The target is an aspartate/glutamate racemase family protein from Comamonadaceae.

Target sequence: MHILLLNPNTHAQTTTMMVRLVQQQLPAGWQVCGVTASDGVPLITNEAELEAAAAPVQSCWAQALQSPGVRWDGVILACFADPAIAWLRKATGIPCVGIGEAALRAASAGQRRFGIATTTPQLDAPMRAMVQRLGLEDLYTGARYTAGSPLHLVAQADALNQQLYQAVQHCVADDGAQAVVIGGGPLGQAAQTLAAHTSTPLIAPLTAAAQWMQHTLTSS

Starting binder: SILANLSEEQLVAFAELVQMRLQGEGPPDDADPEVAEAFEQIVETGDYSEEDEELFEEGWDEWLASQ

This is the structural model for those sequences.
């Protein structure tokens, strides 16, 4: 199986890290290959920015088609806002998943209530819009955000994890979430670290996307 | 102070890098080299002064106002 990881942001080192994390979740012998946009959007906070992010997604797919002798079996769109996911499904004709949709569907599994613990209050409206597009509003308990100085949180890795843990506790205790999507911090690592301290299911978006892809491609 | 030599525009760019890091991303490859160097120094050492915190907050408040 050949899986394309499509990063519509411009940081190739982030793409390499995401490929590694997804590869760890997939069966041995599956190949995960990353493509990074040369021009991309750093943060999607509104519909205009979401629409503008279609161009880097389209450019990444065009670049992936230039890989001679490779037939892609699936695409993971590695941006939580899932920019241009409908276009990508239509253009490729193969299974495509956005990490945002994968996370929200994994969190709501079994019709359980779910929240999001993350770092970025400016993403509240686009996250709520995505929940509505997926028909999950009745299960969504809302988002909780890390507290404290952003500078302190990036300078002190333990502080970021502690504040993400506090946000998870608020999702559960105050909002009634039965599962929590983890945003922010190193991709996937925060969810793994925090899982040692709670029985609440914690959803990492890249892990959810990899699991969806494996299930889809092996279930025929 | 790590941030003392950054201009007002560079402090806004620094704030954006902090926001990206909070989301688990790194600086873009085309980031301003002085801004990226200041960012990497703070993230790698975990050390910054009270002056750095004040300068960060000026850039952060301006960045938020532009959103």
């Amino acid at each position: 199986m050949h899986i394309l990881l499509l990063n519509p942001n411009t940081h190739a080192q982030t793409t390499t890290m995401m490929v590694r994390l997804v590869q760890q979740q997939l069966p041995a012998g599956w190949q995960v290959c990353g493509v990074t946009a040369s021009d991309g959007v750093p943060l999607i906070t509104n519909e205009a920015e979401l629409e503008a992010a279609a161009a880097p997604v389209q450019s990444c797919w065009a670049q992936a088609l230039q890989s001679p002798g490779v037939r892609w079996d699936g695409v993971i769109l590695a941006c939580f806002a899932d920019p241009a996911i409908a276009w990508l499904r239509k253009a490729t004709g193969i299974p495509c998943v956005g990490i945002g949709e994968a996370a929200l569907r994994a969190a709501s599994a079994g019709q359980r209530r779910f929240g999001i613990a993350t770092t970025t209050p400016q993403l509240d409206a686009p996250m709520r819009a995505m929940v509505q597009r997926l028909g999950l509003e009745d299960l969504y308990t809302g988002a909780r955000y890390t507290a404290g100085s952003p500078l302190h949180l990036v300078a002190q890795a333990d502080a970021l994890n502690q504040q993400l843990y506090q946000a998870v506790q608020h999702c559960v205790a105050d909002d009634g979430a039965q599962a929590v999507v983890i945003g922010g911090g190193p991709l996937g690592q925060a969810a793994q670290t925090l899982a040692a301290h709670t029985s609440t299911p914690l959803i990492a978006p890249l892990t959810a996307a990899a699991q969806w892809m494996q299930h889809t491609l092996t279930s025929s | 102070s790590i941030l003392a030599n950054l201009s007002e525009e560079q402090l806004v760019a620094f704030a954006e890098l902090v926001q990206m890091r909070l989301q688990g991303e790194g600086p873009p490859d085309d980031a301003d080299p002085e801004v990226a160097e200041a960012f990497e120094q703070i993230v790698e050492t975990g050390d910054y002064s009270e002056e750095d915190e004040e300068l960060f907050e000026e850039g952060w408040d301006e960045w938020l106002a532009s959103q």

All structures and outcomes described here are computed rather than measured, and real binding may differ.

## Variant 1: G24L

The binder's loop residue G24 lightly brushes target M17, G184, G185 and P186. The predicted verdict on G24L is a severely impaired binder. The variant has no reliable placement on the target, suggesting that this loop needs glycine's small size or backbone freedom. The starting design remains the current lead.

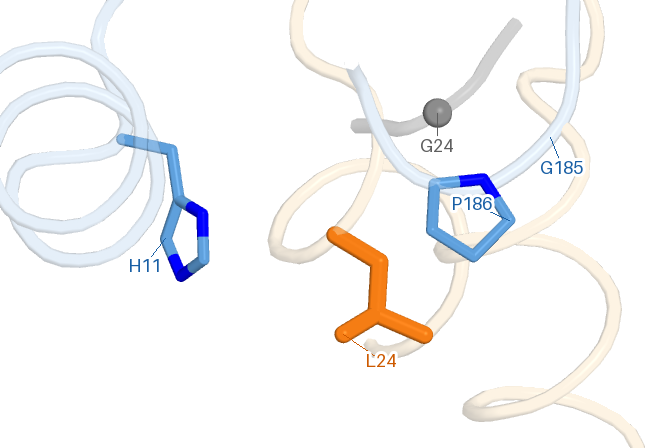
G24L overlaid on the earlier pose, with the old residue in gray, the new side chain in orange and target H11, G185 and P186 in blue. The close-ups each come from a single predicted structure, whose polar contacts are dashed; the description keeps to bonds found in a majority of the models.

## Variant 2: Y48D

Consider Y48D, which replaces a loop tyrosine that rests against target L151, H152 and A155 and hydrogen-bonds to H152. Relative to the current lead, predicted affinity is sharply lowered. No convincing complex emerges, probably because a short, charged aspartate cannot cover the largely nonpolar surface under the ring.

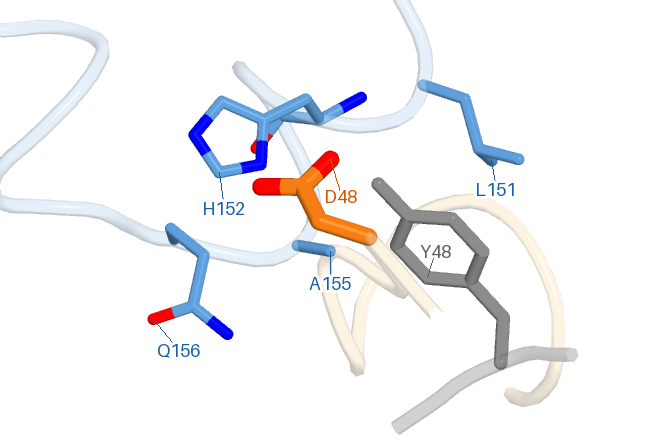
Y48D overlaid on the earlier pose, beside target L151, H152, A155 and Q156.

## Variant 3: E16A

E16A trims a helix 1 glutamate that only grazes target P42. The computed call is no real difference. Alanine makes no consistent contact, while binder G26 gains a backbone hydrogen bond to target H11. The glutamate appears dispensable, but the mutation is not carried forward.

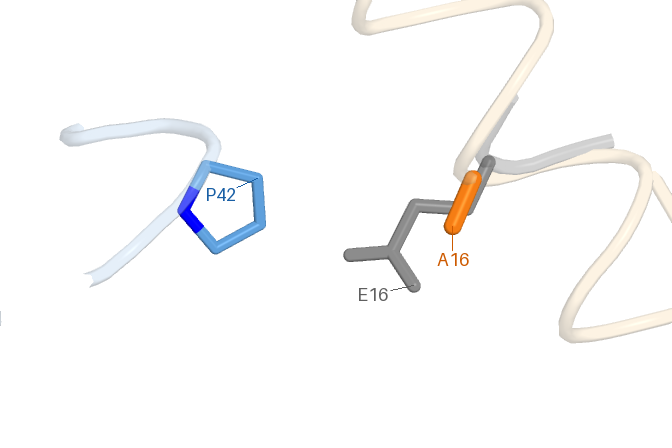
E16A near target P42.

## Variant 4: V18S

In helix 1, binder V18 sits against target P150 and V154. The modelled verdict on V18S is an impaired binder. Serine keeps only a faint contact with V154. New contacts from binder Q23, F39 and Q67 apparently cannot make up for the lost hydrophobic packing.

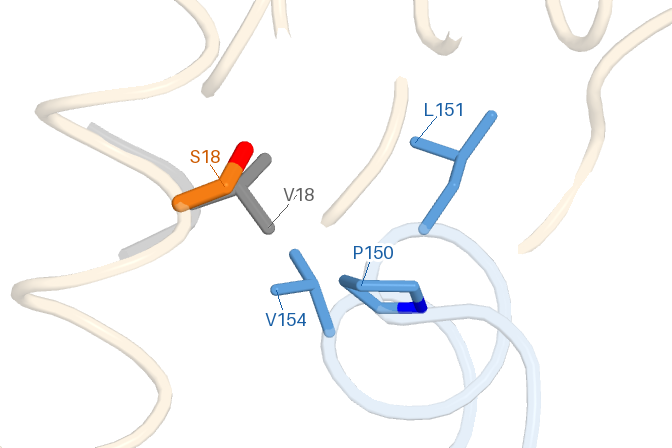
V18S facing target P150, L151 and V154.

## Variant 5: F56I

Consider F56I in helix 3, where the phenylalanine covers target P150 and L151. Expected affinity is lower than that of the current lead. Isoleucine keeps L151 but loses P150, although binder E53 gains a hydrogen bond to target S149. The ring's reach across both nonpolar residues seems to matter.

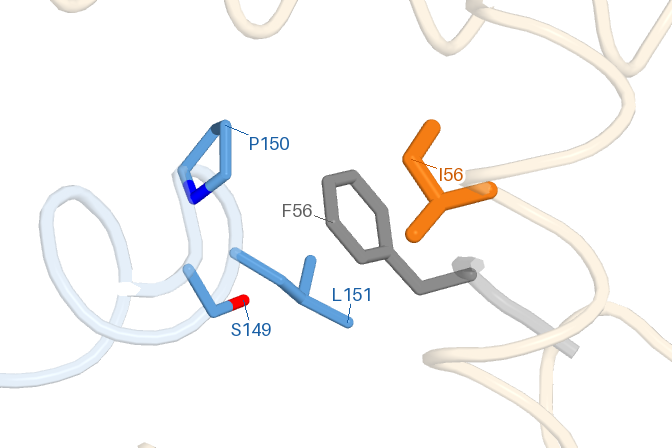
F56I beside target S149, P150 and L151.

## Variant 6: V43A

V43A shortens a helix 2 side chain that makes glancing contact with target V154 and A155. The prediction is essentially no change. Alanine keeps both light contacts, so valine's extra bulk probably contributes little. The current lead retains V43.

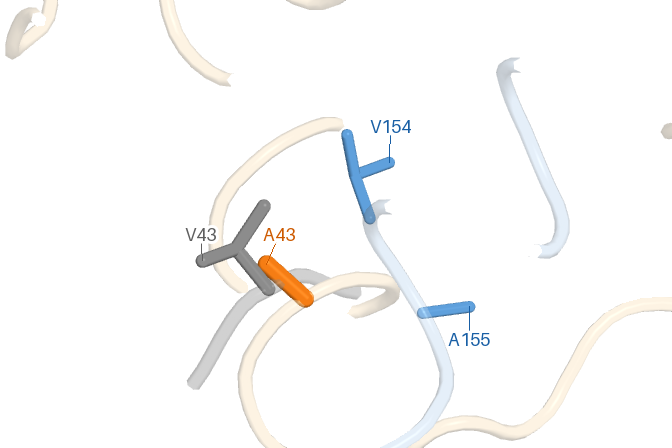
V43A near target V154 and A155.

## Variant 7: Q23M

Binder Q23, in helix 1, lies loosely among target P42, L43, T119, T120, L123, G184, G185 and L187. For Q23M, the predicted verdict is an equivalent binder. Methionine settles against L43, but this contact alone seems to offer little, and the mutation is not kept.

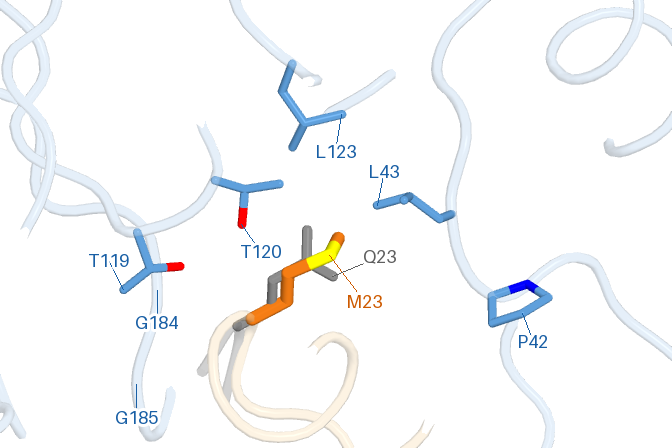
Q23M among target P42, L43, T119, T120, L123, G184 and G185.

## Variant 8: Q19Y

Consider Q19Y, at a helix 1 glutamine that both packs against and hydrogen-bonds to target T120. Modelled affinity is neither raised nor lowered, so Q19 stays. Tyrosine leans on target L43 instead. That may offset the loss of the T120 contacts, of binder L22's packing against target P150, and of hydrogen bonds from binder G26 and Y48 to target T14 and H152.

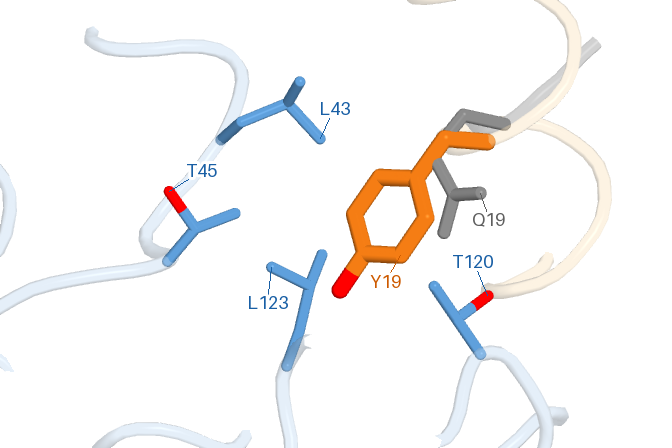
Q19Y with target L43, T45, T120 and L123.

## Variant 9: E53N

E53N alters a helix 3 residue that skims target S149 and L151. The computed call is about the same. Asparagine hydrogen-bonds to S149, perhaps gaining little over the bonds both groups could make with water. The current lead is unchanged.

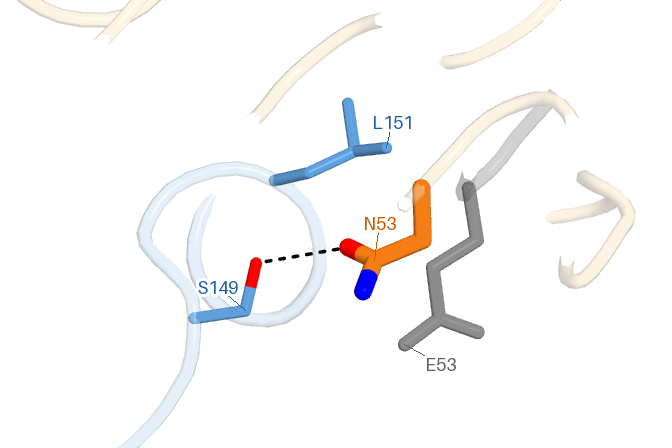
E53N beside target S149 and L151.

## Variant 10: L22A

Binder L22, in helix 1, nestles among target T119, P150, L153 and V154, and its backbone hydrogen-bonds to T119 and the backbone of G185. The predicted verdict on L22A is a greatly impaired binder. No dependable bound arrangement is found, which suggests that leucine anchors the binder in a pocket that alanine cannot fill.

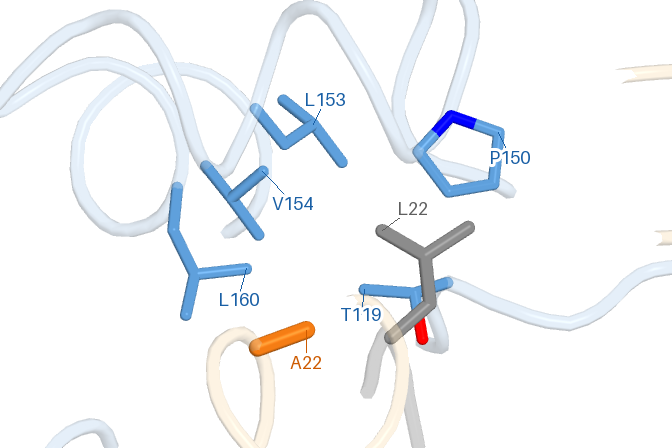
L22A with target T119, P150, L153, V154 and L160.

## Variant 11: R21H

Consider R21H, where the helix 1 arginine lies against target V154. Predicted affinity is level with the current lead, which keeps R21. Histidine preserves the contact, so arginine seems unnecessary for it. Binder L22 also reaches target L160, and binder Q23 hydrogen-bonds to target T119 and T120, without evident benefit.

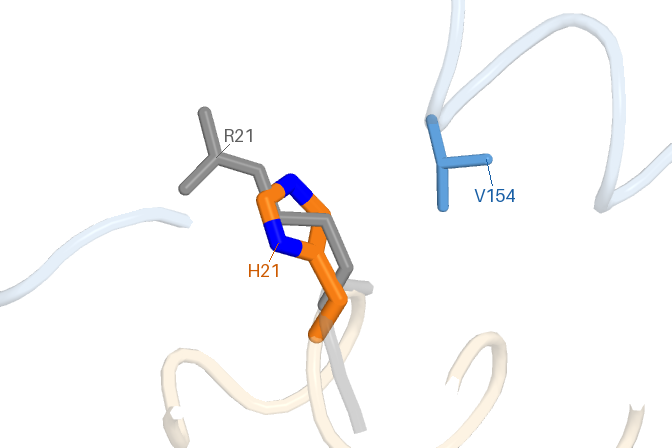
R21H against target V154.

## Variant 12: V43K

V43K places a long, charged side chain in helix 2, where valine just reaches target V154 and A155. The modelled call is worse. The lysine and binder F39 now press against V154, but binder L22 loses its backbone bond to target G185, and binder Y48 loses its contacts with target H152. Since alanine is tolerated, lysine's length or charge may unsettle the interface.

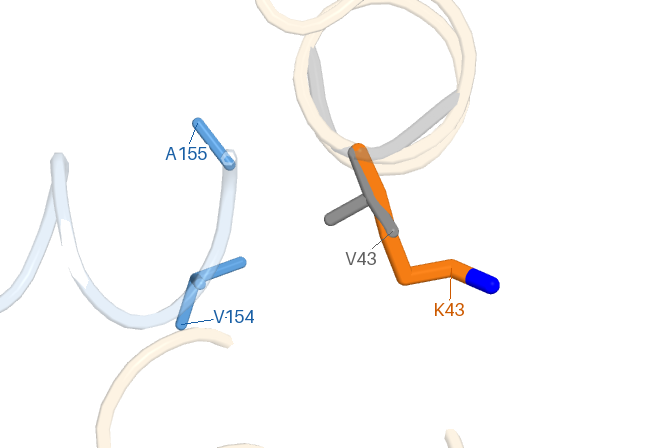
V43K near target V154 and A155, with the old binder overlaid on the new pose.

## Variant 13: L22F

L22F enlarges the helix 1 leucine held by target T119, P150, L153 and V154. The computed verdict is an impaired binder. Phenylalanine contacts the same residues plus L160, but the binder shifts, and this position's backbone bonds to target T119 and G185 disappear. Other contacts are both gained and lost. Taken with L22A, this suggests a pocket sized for leucine.

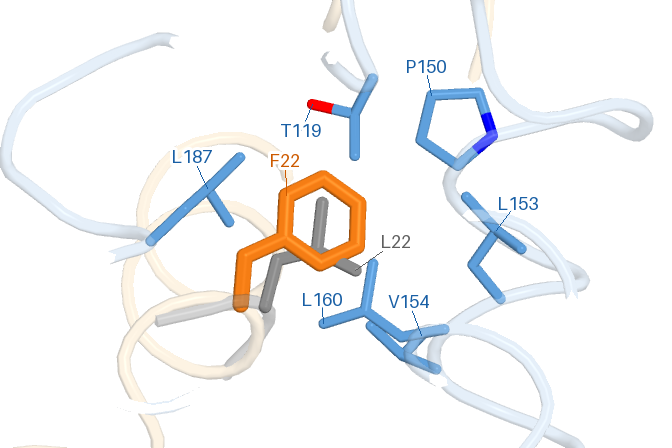
L22F among target T119, P150, L153, V154, L160 and L187, with the old binder overlaid on the new pose.

## Variant 14: Q19N

Consider Q19N, which shortens the helix 1 glutamine bonded to target T120. Relative to the current lead, expected affinity is lowered. Asparagine finds no lasting partner, binder G26 loses its bond to target T14, and binder Y48 stops packing against target H152. Unlike tyrosine, asparagine is probably too short to replace T120 with another contact.

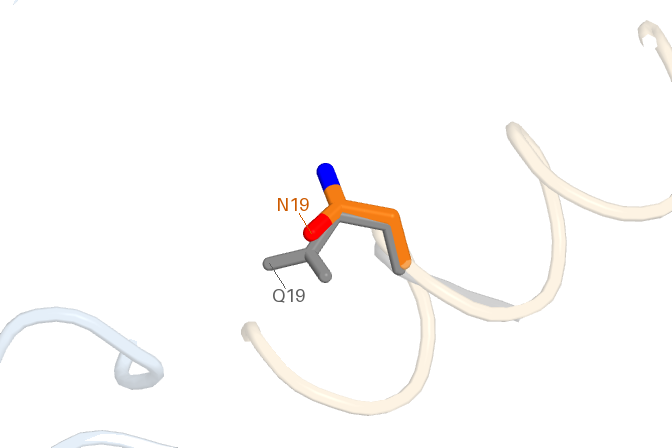
Q19N with the old binder overlaid on the new pose and no target residue close enough to draw.

## Variant 15: G46T

G46T adds a branched side chain to a loop glycine whose backbone hydrogen-bonds to target Q156. The predicted call is much worse. The variant cannot be placed on the target with confidence. Threonine may crowd the site or resist a backbone shape that glycine adopts easily.

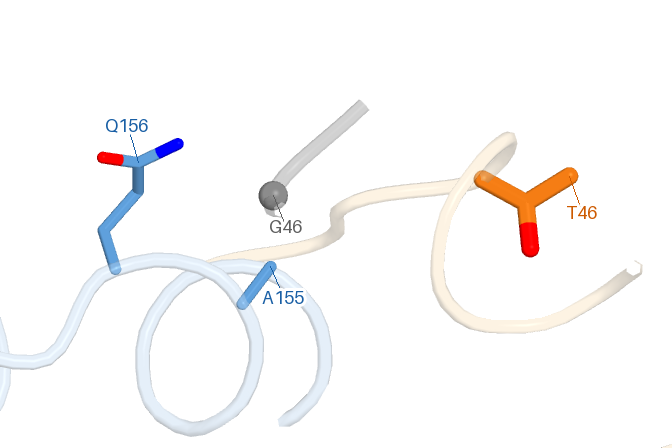
G46T overlaid on the earlier pose, beside target A155 and Q156.

## Variant 16: M20F and L64Q

Binder M20, in helix 1, brushes target N9 and P42, while binder L64, in helix 3, rests on target Q122. The modelled verdict on M20F with L64Q is an improved binder, and it becomes the current lead.

F20 lies against target P42, L43 and T45, whereas Q64 only grazes Q122. Binder Q19 moves its packing from target T120 to T45, and binder Q23 meets target L43 and hydrogen-bonds to the I44 backbone. Binder L22 gives up its contacts with target P150 and G185. Better coverage of the target's P42–T45 loop is a plausible explanation, but neither mutation is tested alone.

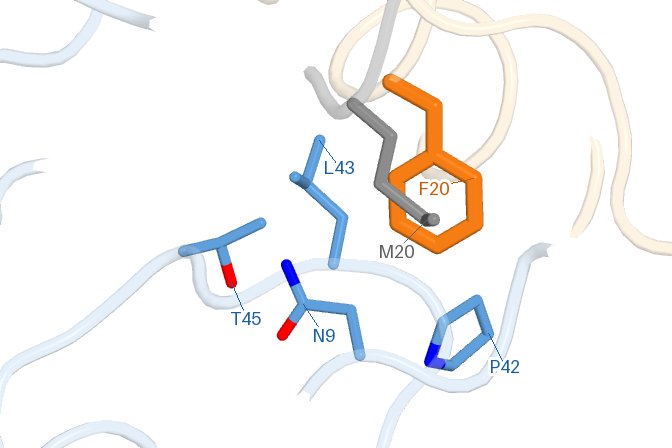
M20F beside target N9, P42, L43 and T45.

## Variant 17: E25Y

Consider E25Y in a binder loop. In the current lead, E25 hydrogen-bonds to target H11 and T14 and packs against T14, L43 and P186. Predicted affinity is raised, and the mutation is carried forward. Tyrosine rests on T14 and L43, while the backbone of binder G26 now bonds to H11. An uncharged ring may suit this partly nonpolar site better than a carboxylate, which is costly to remove from water.

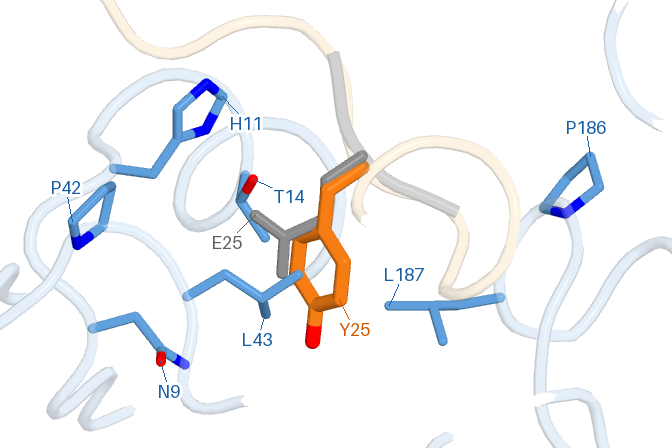
E25Y among target N9, H11, T14, P42, L43, P186 and L187.

## Variant 18: R21Q

R21Q replaces the helix 1 arginine that lies on target V154. The computed call is better, and this variant becomes the current lead. Glutamine keeps the same contact, so the contacts do not explain the gain. Charge removal alone is a doubtful reason, since mostly neutral histidine makes no difference in the starting design.

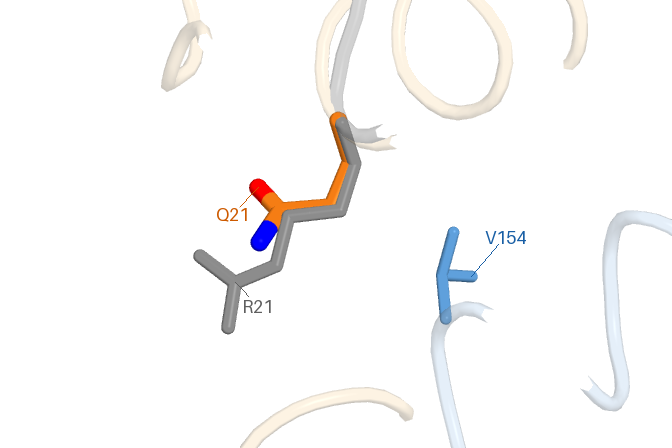
R21Q against target V154.

## What the predictions favor

The best design combines M20F, R21Q, E25Y and L64Q. It is predicted to bind far better than the starting design, and its interface is modelled with confidence.

Final binder: SILANLSEEQLVAFAELVQFQLQGYGPPDDADPEVAEAFEQIVETGDYSEEDEELFEEGWDEWQASQ

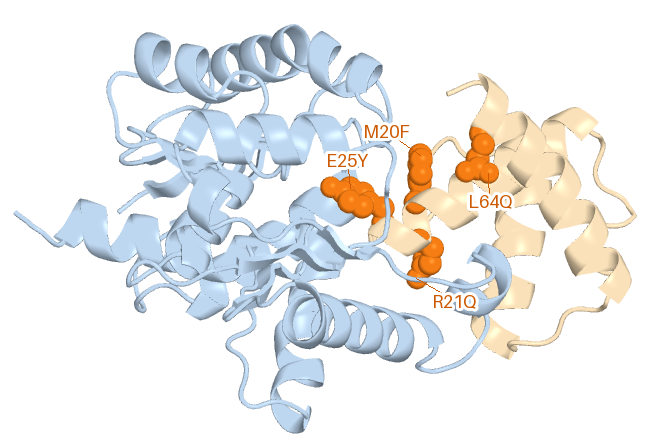
The final complex, with the target in pale blue, the binder in pale orange and side chains that differ from the start as orange spheres.

The predictions favor hydrophobic coverage of the target's P150–A155 helix, supplied by binder F14, V18, L22, Y48, F56 and W60. Leucine fits position 22 better than either alanine or phenylalanine, and its backbone bonds to target T119. Position 18 appears to need a nonpolar side chain, and positions 48 and 56 favor their aromatic rings over the smaller replacements tried. Glycine is strongly preferred to the bulkier residues tested at loop positions 24 and 46.

The best design also engages the target's P42–N46 loop, chiefly through binder Q19, F20, Q23, W63 and Q67, though the benefit of F20 cannot be separated from that of Q64. Tyrosine is favored at position 25, where in the final complex it contacts target H11, T14, L43 and P186 and hydrogen-bonds to N9. Glutamine is favored at 21, and position 19 seems to need enough length to reach the target.

Binder positions 16, 23, 43 and 53 each tolerate a substitution in the starting design, but lysine at 43 is disfavored. The predictions argue against thinning the hydrophobic contacts, overfilling the pocket around binder L22 or adding bulk at those loop glycines, and an extra hydrogen bond is no assurance of a gain.